Designing a minibinder for a bacterial Rieske domain

How does a small helical protein grip a surface made largely of loops and strands, where charged side chains sit among prolines, histidines and exposed backbone? That is the problem posed by this site on a bacterial Rieske domain-containing protein, and a binder has to balance charge, hydrogen bonding and shape. Every structure here is predicted, and every statement about binding is computed from those models rather than measured.

The target sequence is: MWTRKMIRGMKIPRGEGQIEGGSGMGRVSAGNKLNEGEMRVLDIEGTKVSIAAAGGSLYAFDDACTHMGCSLGEGQLEGTTVTCPCHGSQFDVTSGAVIRGPAQQPVRVRSVQIEGDDLLVES

The starting binder, 66 residues long, is: MTIEEAMRRFVRLARKQYGSPQAAVYRFDRPPRKGLTPDEDRELRALFYFLVEQDVSFREYFRRLQ

The predicted pose of the binder on its target:
């Protein structure tokens, strides 16, 4: 199920983005852009979701680390690996899979699409 | 070893190897590039896991260093 959530001003690095059927966009607008290796935490219907720019693509995943709920978006993104700043758990942002504990459960990944100056994020 | 002693030693070794304790949390399990002997590298890794087992939050500790 798709729930439209408009997040104005977010930009994607040039040449990056995801194209998905009739809802894909593939365009990066000017303004506050999210550079490679950067993350931003959004509140989507009461849930914190991290958006990460990695490997020329944009990924969305639940912000709460599955170990103890610390913010993944406040941590470090290197390549497609996010590191939680509290206890150092690592996840693959492309799949949500655990790379390194103490977390033992994957994070939920969400679909994200660029639409004009906005993002559509799965809820 | 107490949690405080372990954290001080972790921070010292982390600064020696990476220039900051935050960088060590991200990279401690990568091969060392320079700065630590093999024994010190082994100790840094052991300190990381010990501190995690004690539920020590690196982020919260580092915030208090400022």
């Amino acid at each position: 199920m798709w729930t439209r959530k408009m997040i104005r001003g977010m930009k994607i690095p040039r040449g990056e983005g995801q194209i998905e059927g009739g809802s894909g966009m593939g365009r990066v607008s000017a303004g506050n852009k999210l550079n490679e290796g950067e993350m931003r935490v959004l509140d989507i219907e009461g849930t914190k979701v991290s958006i990460a720019a990695a490997g020329g693509s944009l990924y969305a995943f639940d912000d709460a680390c599955t170990h103890m709920g610390c913010s993944l978006g406040e941590g470090q993104l290197e390549g497609t690996t996010v590191t939680c700043p509290c206890h150092g758990s690592q996840f693959d942002v492309t799949s949500g899979a655990v790379i390194r504990g103490p977390a033992q459960q994957p994070v939920r990944v969400r679909s994200v699409q660029i639409e004009g100056d906005d993002l559509l994020v799965e809820s | 070893m107490t949690i405080e002693e372990a954290m001080r030693r972790f921070v010292r070794l982390a600064r020696k190897q990476y220039g900051s304790p935050q960088a060590a949390v991200y990279r401690f399990d990568r091969p060392p590039r320079k700065g630590l002997t093999p024994d010190e590298d082994r100790e840094l890794r052991a300190l990381f896991y010990f501190l995690v087992e004690q539920d020590v939050s690196f982020r919260e500790y580092f915030r208090r260093l400022q």

In the starting model, the binder's second helix lays Y26 against target Q76 and T83. Binder R27 and R30 pair with target E78, while binder V25, F28 and D29 meet target R100. On the third helix, V52 rests against target H87 and P102. The fourth helix brings F58 and R59 to the backbone of target C86 and P85, and its R59 and R63 pair with target E74. This design is the current lead as we begin.

What does reversing a charge on the first helix, R12->E, do? The design is predicted to bind about as tightly as before. Neither the arginine nor the glutamate keeps steady contact with the target, which probably explains the indifference. The current lead stays.

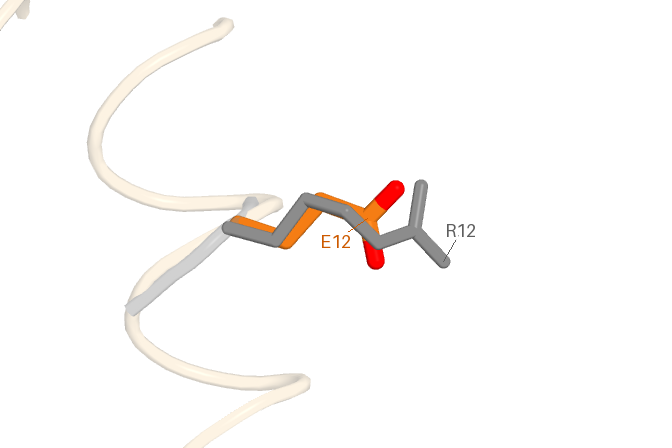
R12->E has no target residue near enough to draw; close-ups show the old side chain in gray, the new one in orange and target residues in blue. Only one of the repeated predictions is pictured each time, with dashes for its possible hydrogen bonds; some don't hold up in repeat predictions, and the text doesn't count them.

How about R30->E/R59->M, in a loop and the fourth helix? This is expected to be a far weaker binder, and it finds no reliable placement on the target. The arginines of the current lead form salt bridges with target E78 and E74, respectively. Glutamate may repel the former and methionine cannot pair with the latter, but their effects cannot be separated.

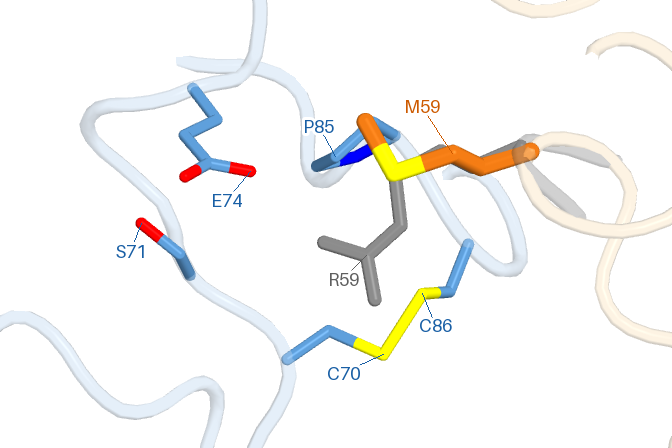
R59->M is shown with target C70, S71, E74, P85 and C86.

What happens when three neighbours at the end of the second helix change together, as Y26->W/R27->H/F28->E? The design is predicted to bind much more weakly, and its position becomes uncertain. Tryptophan may crowd target Q76 and T83, the mostly neutral histidine is a poor partner for target E78, and glutamate removes the ring lying against target R100. Any of these could contribute.

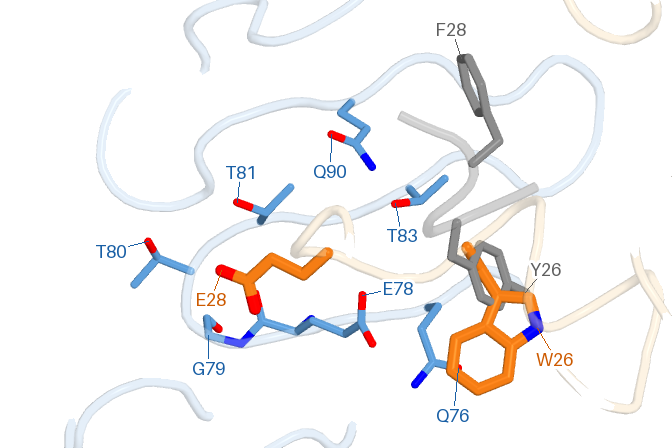
Y26->W and F28->E are laid onto the earlier design's pose, near target Q76, E78, T83 and Q90.

Where does S20->D/R59->Q, in a loop and the fourth helix, take the design? It is predicted to bind far more tightly and becomes the current lead, with both swaps carried forward. Binder Q59 replaces the salt bridge to target E74 with a hydrogen bond and still lies against target P85 and C86. Position 20 has no steady contact before or after.

Elsewhere, binder Q22 gains a hydrogen bond to the backbone of target P85, and binder Y26 settles against that proline. Y26 loses its backbone hydrogen bond with target Q90, and binder F58 leaves target H87. The shorter glutamine may let the binder sit better around the proline, although neither swap is tested alone.

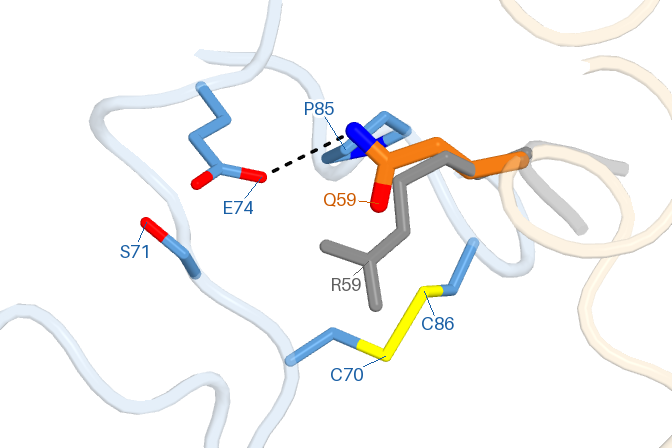
R59->Q appears beside target C70, S71, E74, P85 and C86.

What follows from Q22->N/V25->K/V52->A, across the second and third helices? A much weaker binder is expected, with no dependable docking arrangement. Asparagine may be too short to reach the backbone of target P85. Lysine puts a positive charge at a position that bonds with target R100, and alanine offers less surface to target H87 and P102. The cause could be any or all of these.

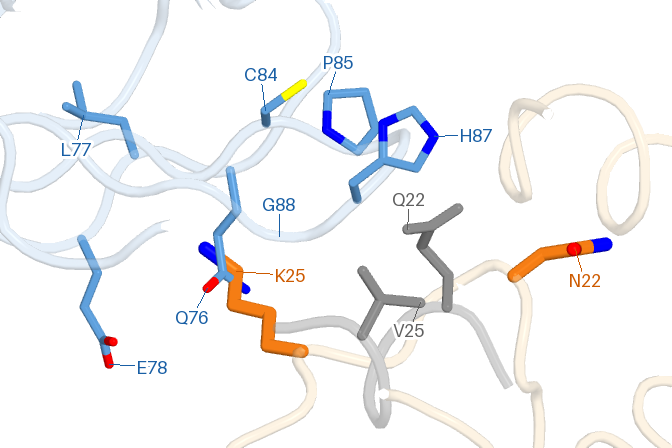
V25->K and Q22->N are overlaid on the earlier pose, with target Q76, E78, P85 and H87 among the residues drawn.

What is the effect of Y26->F, which removes a hydroxyl from the second helix? The design is predicted to bind far more weakly and can no longer be placed with confidence. In the current lead, the tyrosine covers target G75, Q76, T83 and P85 and has a backbone hydrogen bond with target R100. Phenylalanine keeps the ring, so the polar tip appears to matter, perhaps by suiting the polar groups around this patch.

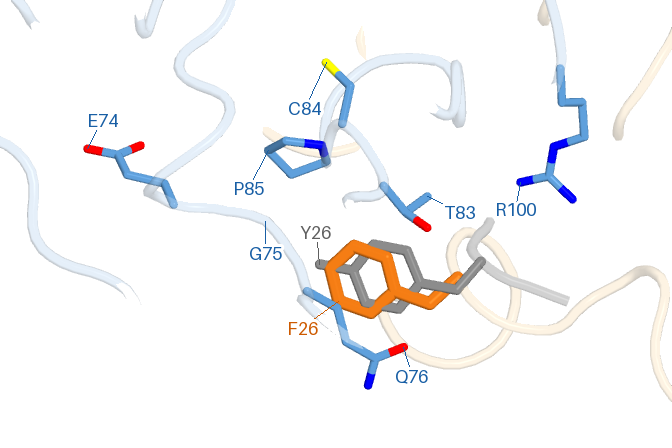
Y26->F is shown among target G75, Q76, T83, P85 and R100.

How does Q22->S/F48->V/D55->E fare? It is expected to be a much weaker binder, and the model gives no trustworthy new contacts. Serine shortens the reach toward target P85, valine removes a third-helix ring from target H87, and glutamate lengthens a loop residue resting on target M68. A poorer fit is plausible at each place.

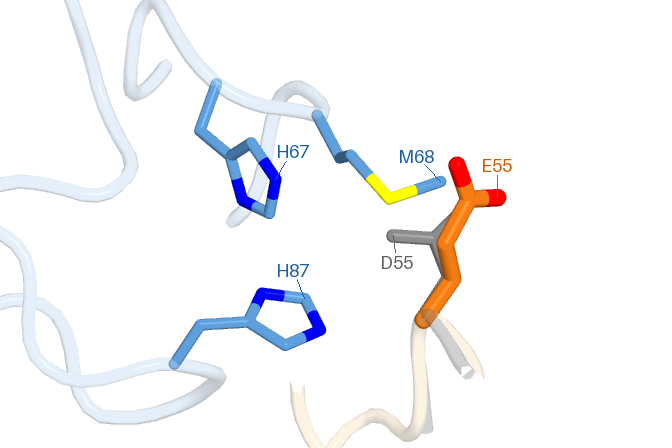
D55->E is superimposed on the earlier pose beside target H67, M68 and H87.

What if the phenylalanine comes with a fourth-helix swap, as Y26->F/R63->H? This design is also predicted to bind far more weakly, without a settled position. Histidine probably gives up the arginine's salt bridge with target E74. Since Y26->F causes a large predicted loss alone, however, we learn little about binder position 63.

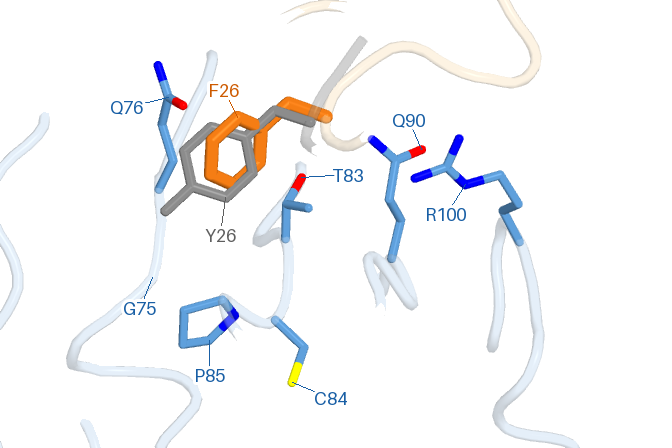
Y26->F appears with target Q76, T83, P85, Q90 and R100.

And Y26->E/F58->L, on the second and fourth helices? The result is expected to be a far weaker binder, whose placement is unresolved. Glutamate is polar but lacks the tyrosine's broad face for covering target T83 and P85. Leucine could in principle keep the backbone bond between binder F58 and target C86, though it may fit differently against that cysteine.

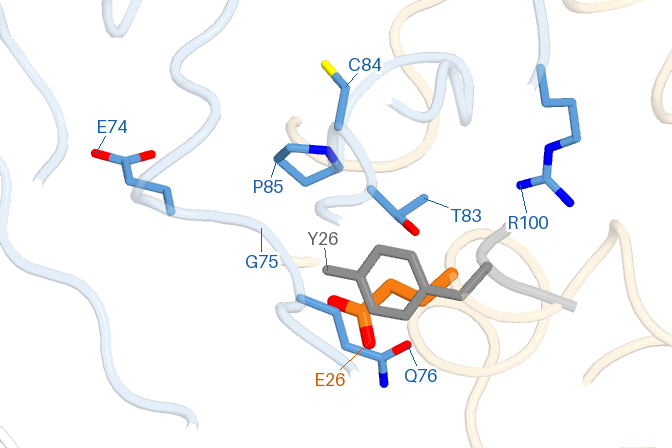
Y26->E is laid onto the earlier pose near target E74, Q76, T83, P85 and R100.

What does the loop swap D55->L do alone? The design is predicted to bind much more weakly, and no convincing complex emerges. The aspartate rests against target M68, and leucine might seem a natural partner for methionine. Perhaps the small polar side chain helps shape the binder's loop, but the contacts do not explain the loss.

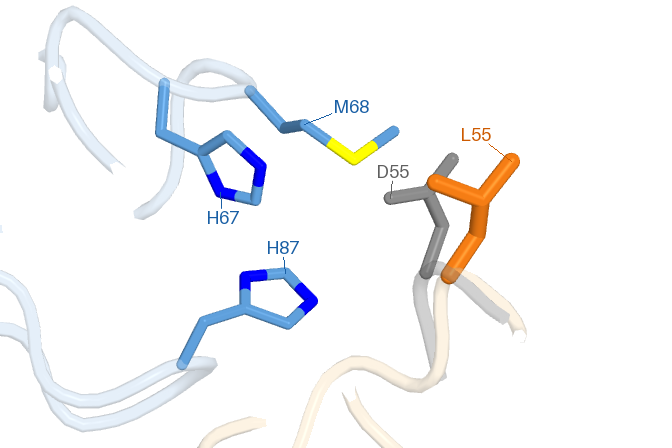
D55->L is overlaid on the earlier pose with target H67, M68 and H87.

How does the binder respond to Q22->I/S57->H? It is predicted to bind far more weakly, with its orientation left in doubt. Isoleucine's side chain cannot donate glutamine's hydrogen bond to the backbone of target P85. In the binder's loop, histidine may be too bulky for the place where serine meets target C86.

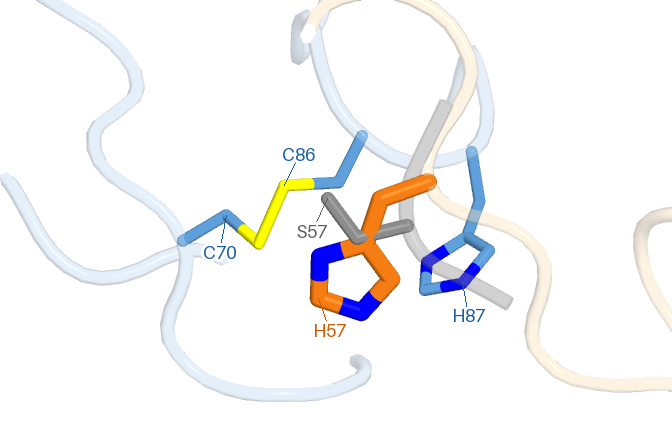
S57->H is shown next to target C70, C86 and H87.

What comes of Q22->Y/D29->G/Q59->R, which includes a return to the original arginine? A far weaker binder is expected, again with no reliable fit. Tyrosine replaces the amide bonded to target P85, and glycine removes the loop's salt bridge with target R100. Arginine restores a longer side chain near target E74, but with the other swaps present, this is no clean test of the reversal.

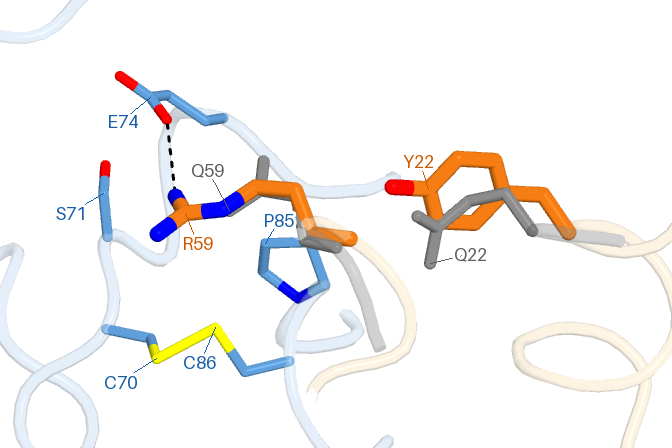
Q59->R and Q22->Y are drawn with target C70, S71, E74, P85 and C86.

What about Y26->H/R30->K/Q59->I? This design is predicted to bind much more weakly, though its contacts can be read. Binder H26 touches target Q76 and T83 and hydrogen bonds with target T83 and Q90, but no longer covers target G75 and P85. Binder K30 keeps the salt bridge with target E78. Binder I59 stays against target P85 and C86, adding a backbone bond to the proline, but loses the hydrogen bond to target E74.

Meanwhile, binder F58 regains target H87 and binder D55 leaves target M68. The pattern partly resembles the starting design, suggesting that the improved seating has been undone.

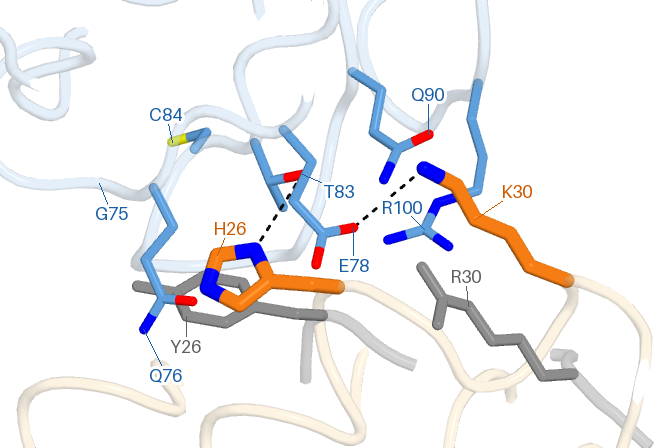
Y26->H and R30->K appear with target Q76, E78, T83, Q90 and R100.

What does A23->Q, a longer side chain on the second helix, bring? The design is expected to be a stronger binder and becomes the current lead. Alanine has no steady target contact, whereas glutamine just grazes target Q76. It may add a little polar surface at the rim, though so light a touch is an incomplete explanation.

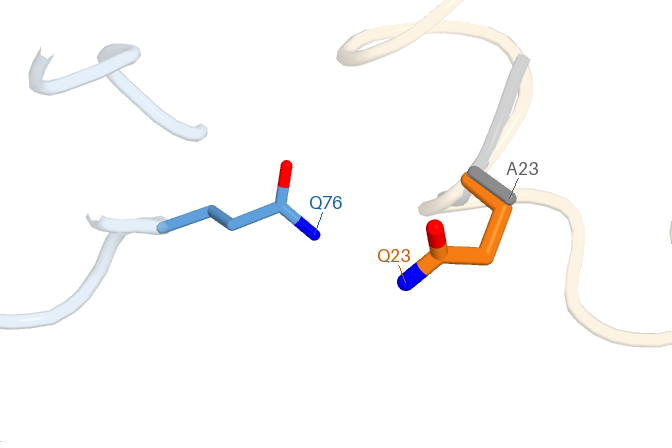
A23->Q is shown beside target Q76.

How does R12->E/R27->K/F28->I turn out? It is predicted to bind more tightly, and all three swaps pass into the current lead. Binder position 12 still has no steady contact, K27 gives up the arginine's faint touch on target Q76, and I28 only brushes target R100, where phenylalanine lay against it. Binder Y26 also loses its backbone hydrogen bond with target R100, so that bond alone is unlikely to explain the tyrosine's value. These thinner contacts do not account for the gain.

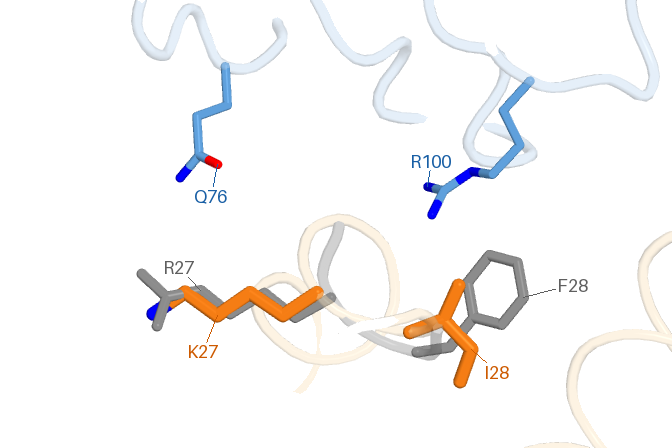
F28->I and R27->K are drawn with target Q76 and R100.

What happens with a charge reversal in the loop, D55->K? The design is expected to be a weaker binder, so the current lead stays. Lysine lies against target M68 just as aspartate does, so no lost contact explains it. Together with the leucine result, this suggests that the position favors aspartate's short length or negative charge.

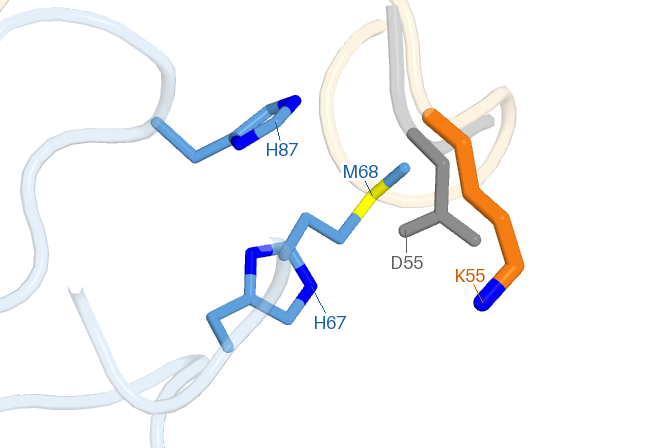
D55->K appears with target H67, M68 and H87.

The best design overall carries R12->E/S20->D/A23->Q/R27->K/F28->I/R59->Q. It is predicted to bind far more tightly than the start, with a confidently modelled interface.

Its sequence is: MTIEEAMRRFVELARKQYGDPQQAVYKIDRPPRKGLTPDEDRELRALFYFLVEQDVSFQEYFRRLQ

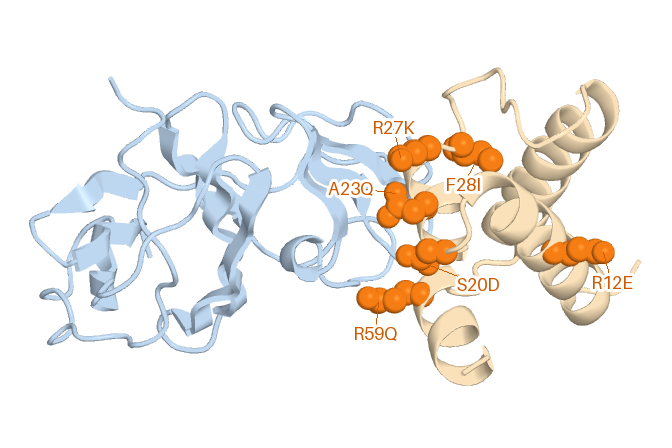
The whole final complex shows the target in pale blue and the binder in pale orange, with side chains that differ from the start as orange spheres.

What, then, does this target want? The predictions favor a close, partly polar fit around target P85 and C86. The clearest evidence supports tyrosine at binder position 26, spread over target G75, Q76, T83 and P85, and aspartate at 55, beside target M68. Combined swaps also point to glutamine at binder 22 for the backbone of target P85 and glutamine at 59 for target E74. At the rim, glutamine at binder 23 improves predicted binding on its own.

The best model also keeps complementary charges, with binder D29, R30 and R63 facing target R100, E78 and E74. Binder V52 supplies nonpolar surface to target H87 and P102, the small S57 fits against target C86, and binder V25, V56 and F58 take part in backbone hydrogen bonds, although none of these is tested alone. The predictions discourage removing the tyrosine's hydroxyl or placing leucine or lysine at binder 55, and they leave more freedom at binder positions 12, 20, 27 and 28.